# Editing a nanobody against an Anaeromyxobacter DGPFAETKE domain protein

An arginine stands out at this site, a long, positively charged side chain on a helix just ahead of a run of alanines and prolines. It belongs to a DGPFAETKE domain-containing protein from Anaeromyxobacter, and the sequence here may be just one domain of that protein. The binder is a nanobody, numbered sequentially like the target and not by an antibody scheme. All structures and outcomes are a model's predictions, with nothing measured at the bench.

Target: MKYLTFMRSSESYRAAPPPQALMEAMGQFIERSFKDGVLADTGGLLPSKDGFRVRLANGKLAVTDGPFSEAKEVIGGWAVIKTATRAEALRVATEFMELHRKHWPGFEGECEVRPIEEYEPAP

Starting nanobody: QVQLVESGGGLVQAGGSLRLSCAASGFTIDSYGTAWYRQAPGKEREWVAAISDDGDVTRYADSVKGRFTISRDNAKNTVYLQMNSLKPEDTAVYYCNVFRNFEIVPGRSYWGQGTQVTVSA

At the start, the nanobody's CDR2 faces that arginine, R14, and CDR1 touches the target's K49. CDR3 stretches from the target's A15–P17 segment across neighbouring helices and strands. Each mutant is built on and compared with the best design so far, the template.

## 1. V57I

V57I in CDR2 gives a better predicted binder. Valine touches the target's S12 and A15, whereas isoleucine, one carbon larger, touches only A15. Nearby, the binder's A50 loses A15, while its F99 gains target R14 and its N101 gains target W104. The benefit may come from this resettling, since the edited residue finds no new partner. I57 enters the template.

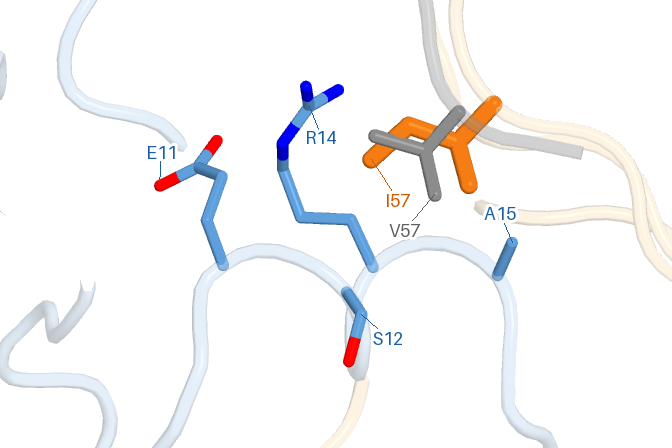
V57I beside target E11, S12, R14 and A15, with the old side chain in gray, the new one in orange and target residues in blue. Here and below, any dashes link polar atoms that lie close in one sampled model; some don't hold up in repeat predictions, and the text doesn't count them.

## 2. D53P/I104V

With D53P/I104V, the nanobody is far less likely to bind, by the model, which cannot place it reliably. In the template, D53 of CDR2 forms a salt bridge with target R14 and lies against P47 and K49. I104 of CDR3 only grazes target I30, T42 and W78. Proline removes a charge and constrains the backbone, making it the likelier culprit, but the edits are not separated.

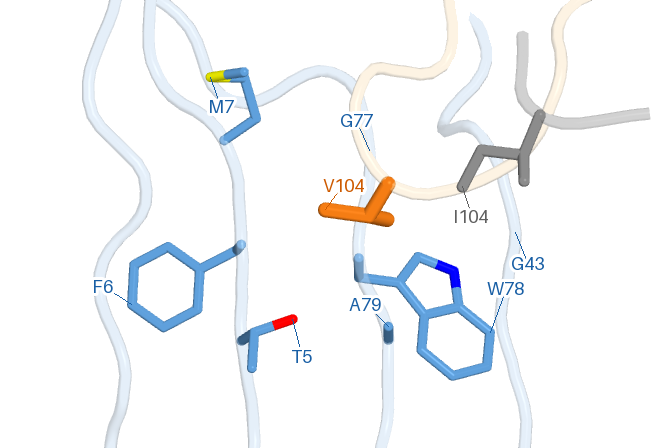
I104V, laid onto the earlier design's pose, with target M7, G43, G77 and W78 among the residues drawn.

## 3. S52A/R100P

S52A/R100P makes a far better predicted binder. Alanine keeps serine's contact with target R14 without the hydroxyl. In CDR3, R100 lies against target L46, while its replacement meets the helical M23, a good nonpolar partner for a proline ring.

The binder's S31 gains a hydrogen bond to target D50, Y32 takes over L46, and D54 reaches K49. Binder N101 gives up its contact with target W104 and its hydrogen bond to the A16 backbone. Proline may set the loop in a useful shape, though neither edit can be credited alone. Both are carried forward.

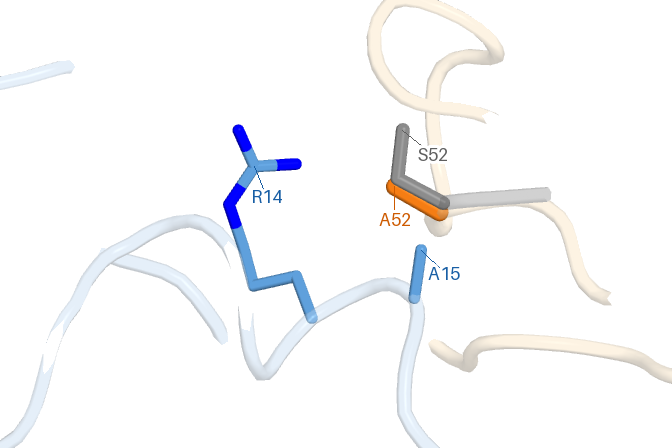
S52A next to target R14 and A15.

## 4. D30E

D30E in CDR1 lowers the modelled likelihood of binding. Either acid makes a backbone hydrogen bond with target K49, so the extra methylene adds no partner. Binder S31 picks up target L46, and binder R59 loses a hydrogen bond to S12. These small shifts do not clearly explain the decline. D30 stays.

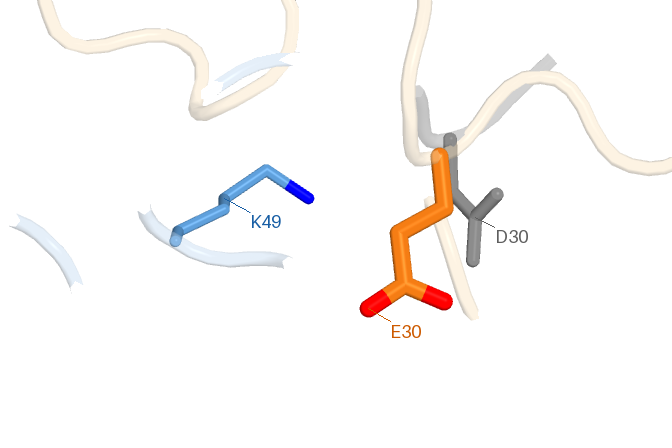
D30E alongside target K49.

## 5. D54E/F99P

The pair D54E/F99P yields a much poorer predicted binder, with no dependable docking. D54 in CDR2 rests against target K49, and F99 in CDR3 spreads along the target from R14 to P18. That alanine- and proline-rich stretch suits a broad aromatic ring, and proline probably cannot cover it. The longer acid may also contribute, and neither edit is kept.

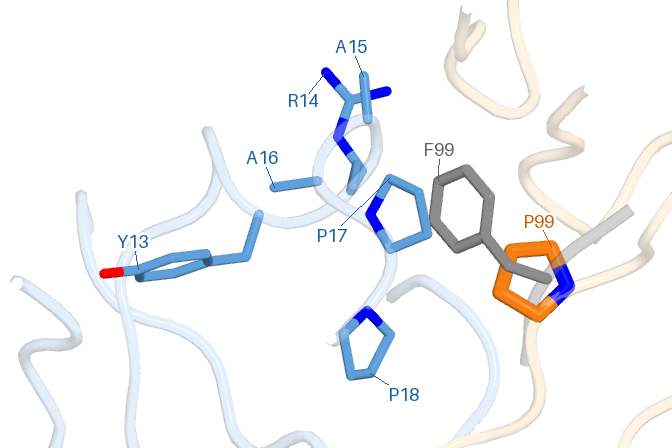
F99P by the target segment from Y13 to P18.

## 6. F102Q/S109N

F102Q/S109N, both in CDR3, is more likely to bind, by the model. F102 lies against target M7, G76 and G77. Glutamine trades M7 for G44 and hydrogen-bonds to the backbone of L45 and G77. Glycines leave the main chain accessible, which plausibly suits an amide better than a phenyl ring.

N109 keeps serine's contact with target M23 and adds a hydrogen bond to Q20. The binder's R59 swaps its hydrogen bond from target S12 to the A15 backbone. Either new amide could account for the gain, and both join the template.

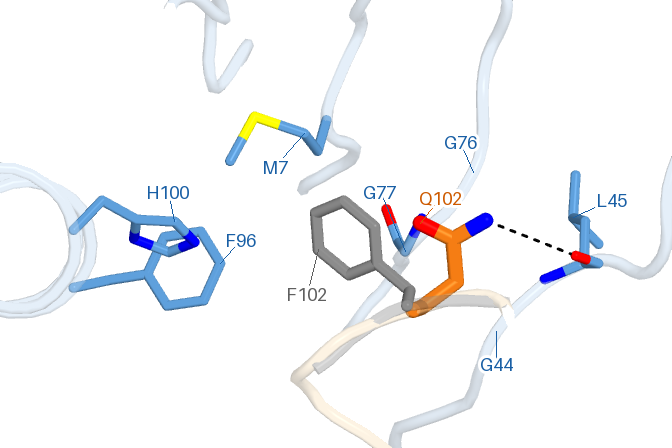
F102Q among target M7, G44, L45, G76, G77, F96 and H100.

## 7. D53E/N101I

A poorer predicted binder comes from D53E/N101I. Aspartate forms salt bridges with target R14 and K49, while glutamate still touches both but bridges only to R14. In CDR3, I101 adds target L46 to asparagine's contact with P47, yet the adjacent Q102 loses its hydrogen bonds to the target backbone. The added nonpolar contact seems not to repay the polar losses, so the template stands.

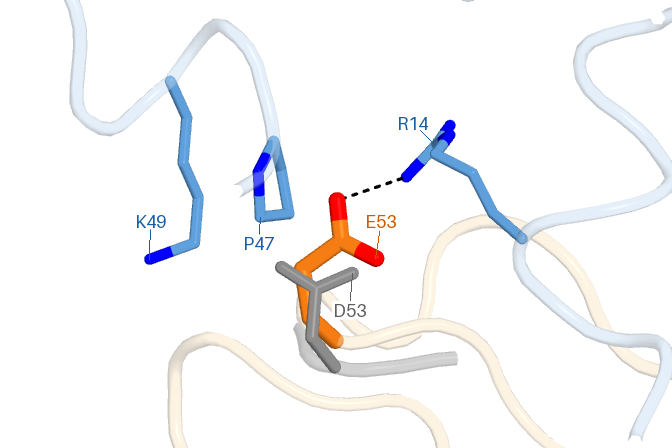
D53E with target R14, P47 and K49.

## 8. S31N/I51R

S31N/I51R leaves binding far less likely in the model, and no convincing complex emerges. S31 in CDR1 hydrogen-bonds to target D50, a link that a longer amide may not reproduce. I51 in CDR2 hardly reaches target R14 and A15. This position usually faces a nanobody's core, so arginine could disturb the loop's support. Both edits are dropped.

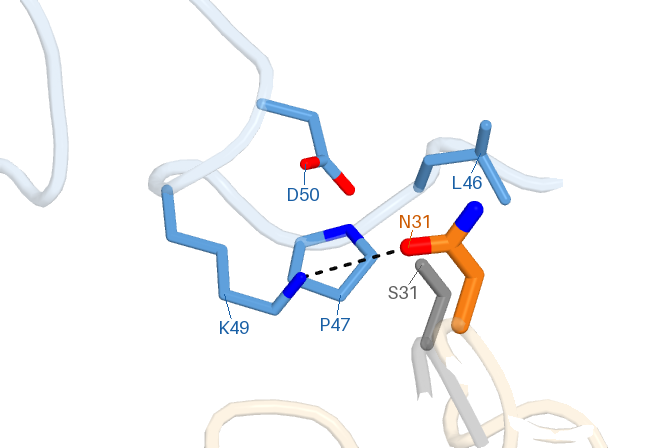
S31N near target L46, P47, K49 and D50.

## 9. D30P/P106R

After D30P/P106R, the design is a much poorer predicted binder. P30 touches target L46 in place of aspartate's backbone hydrogen bond with K49. In CDR3, proline's contact with target M23 gives way to an arginine that hydrogen-bonds to the T42 backbone and lies against G43. Binder S31, Y32 and D53 lose target D50, L46 and P47 respectively, suggesting that the CDR1 side has slipped. The template is unchanged.

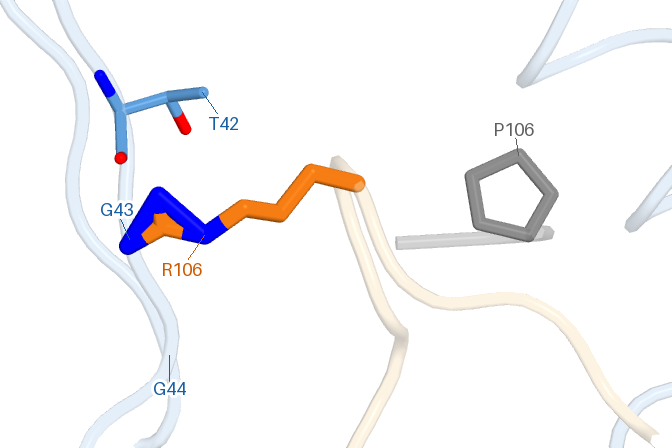
P106R by target T42, G43 and G44, with the old binder laid onto the new pose.

## 10. A52P

A52P makes the nanobody far less likely to bind, by the model, and its placement becomes uncertain. A52 sits against target R14, directly before the acidic residues of CDR2. Serine and alanine both fit here, so proline's ring may crowd the arginine or bend the loop away from it. Alanine remains.

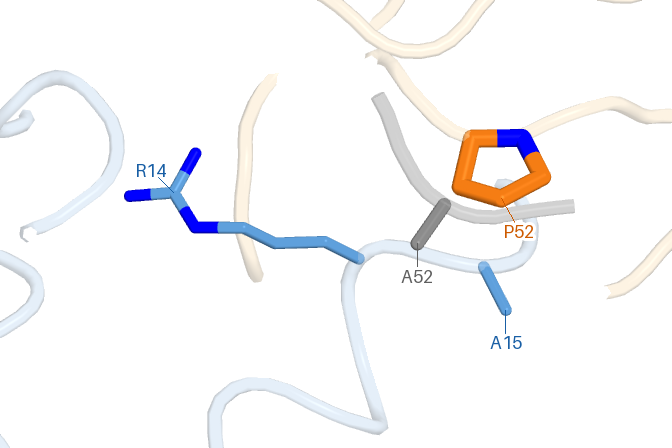
A52P next to target R14 and A15.

## 11. S31E/F99S

For S31E/F99S, predicted binding is far poorer, and the model settles on no trustworthy arrangement. Glutamate puts a negative charge where serine hydrogen-bonds to the target's acidic D50. Serine at 99 removes the ring that covers target R14 through P18. Charge repulsion or lost packing could each be enough, and neither edit is adopted.

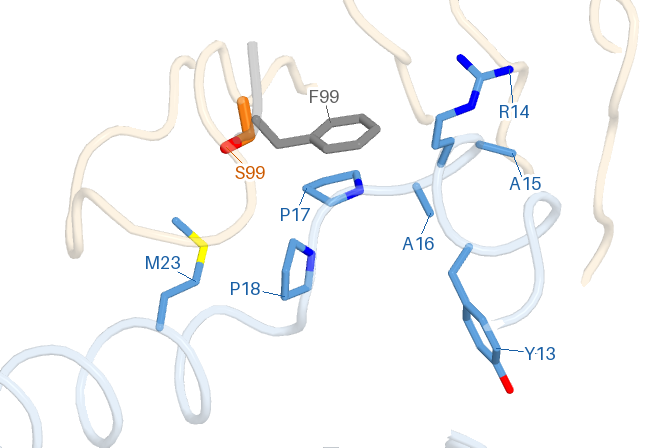
F99S with the target's Y13 to P18 segment and M23.

## 12. E103R

The charge reversal E103R in CDR3 produces a much poorer predicted binder. Glutamate nestles against target P18, L22 and H100 and hydrogen-bonds to that histidine. Arginine leaves them for target Y13, touching it and bonding to its backbone. The binder's Q102 and R59 also lose their hydrogen bonds to the target main chain. E103 appears to help hold the loop in register, and it stays.

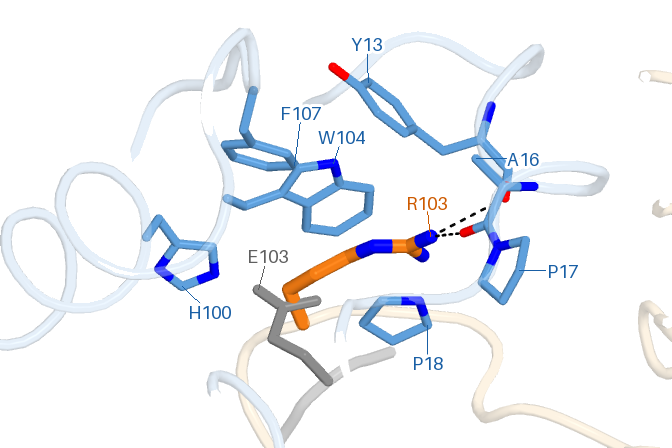
E103R amid target Y13, P18, H100, W104 and their neighbours.

## 13. D56S/R59Y

Binding is far less likely, by the model, with D56S/R59Y in CDR2. Serine reduces aspartate's salt bridge with target R14 to a hydrogen bond. Tyrosine still touches target A15 but lacks arginine's bond to its backbone. Farther off, binder Q102 loses its backbone partners and P106 leaves target M23. The weakened polar grip may unsettle the whole interface, and the pair is set aside.

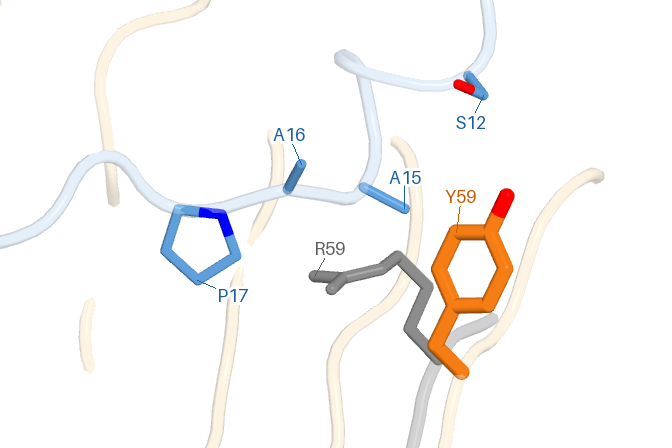
R59Y beside target S12, A15, A16 and P17.

## 14. D54Q/N109S

D54Q/N109S is a poorer predicted binder. In this template D54 forms a salt bridge with target R14, whereas neutral glutamine keeps only the contact with K49. Returning 109 to serine removes the hydrogen bond to target Q20 and leaves M23 almost out of reach. Binder D53 also loses its bridge to K49, and Q102 its bond to G77. The cost cannot be divided between the edits, and neither is retained.

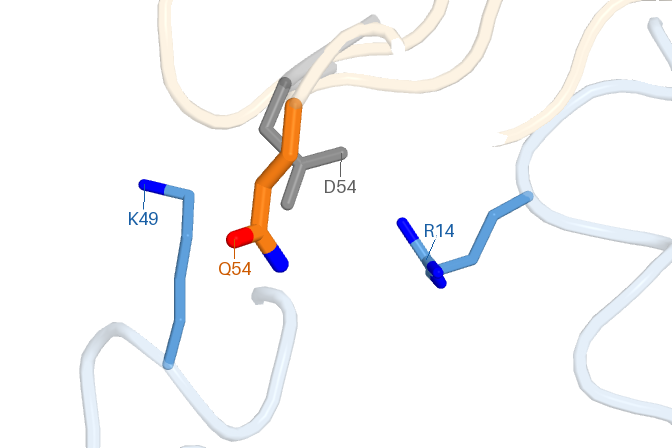
D54Q with target R14 and K49.

## 15. S31D/G33L

S31D/G33L in CDR1 is much less likely to bind, by the model, which finds no reliable binding mode. Aspartate replaces serine's hydrogen bond to target D50 with a potential clash of like charges. G33 only brushes target R14, and there may be no room for leucine. Both edits are discarded.

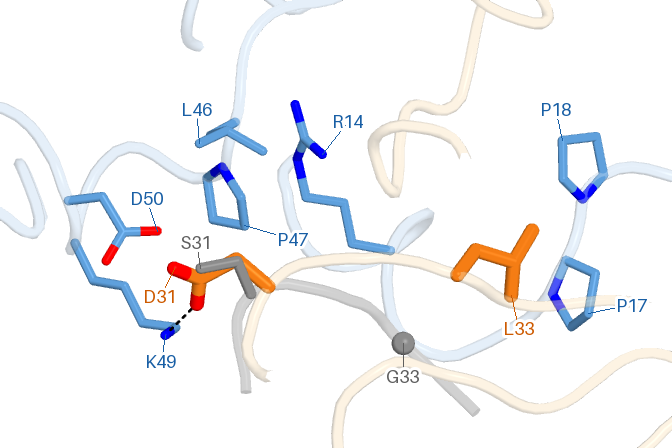
S31D/G33L with target R14, P17, P18, L46, P47, K49 and D50.

## The resulting design

The best design overall is mutant 6, carrying S52A/V57I/R100P/F102Q/S109N. It is a far better predicted binder than the starting nanobody, and its interface is modelled with confidence.

Final nanobody: QVQLVESGGGLVQAGGSLRLSCAASGFTIDSYGTAWYRQAPGKEREWVAAIADDGDITRYADSVKGRFTISRDNAKNTVYLQMNSLKPEDTAVYYCNVFPNQEIVPGRNYWGQGTQVTVSA

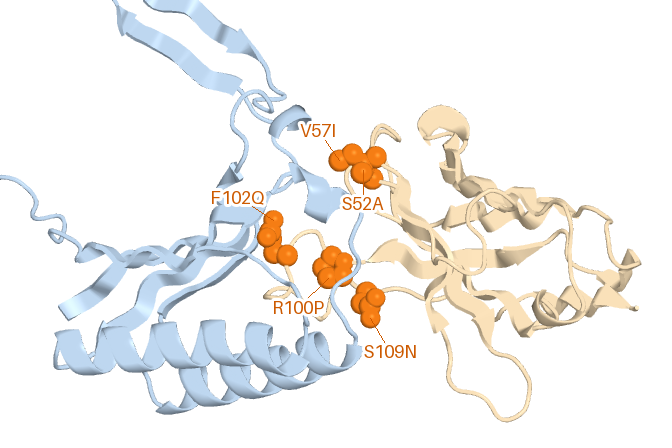
The whole final complex, with the target in pale blue, the binder in pale orange and side chains that differ from the start as orange spheres.

## What this target wants

The predictions favor short acids at binder positions 53, 54 and 56 around target R14, with D53 also bridging to K49. Beside them go alanine at 52, and isoleucine at 57 and arginine at 59 against target A15. In CDR1 they favor aspartate at 30 and a small, neutral hydrogen-bonding residue at 31, facing target D50.

In CDR3, the favored pattern is an aromatic ring at 99 along target R14–P18, prolines at 100 and 106 against M23, and glutamate at 103 for H100. Amides at 102 and 109 reach the target's exposed backbone and Q20, while I104 supplies nonpolar contact with M26, W78 and F96.

The clearest edits to avoid, each predicted to hurt alone, are proline at 52, arginine at 103 and, less severely, glutamate at 30. Paired edits add more tentative warnings against shrinking F99, enlarging S31 or G33, and lengthening or neutralizing the CDR2 acids.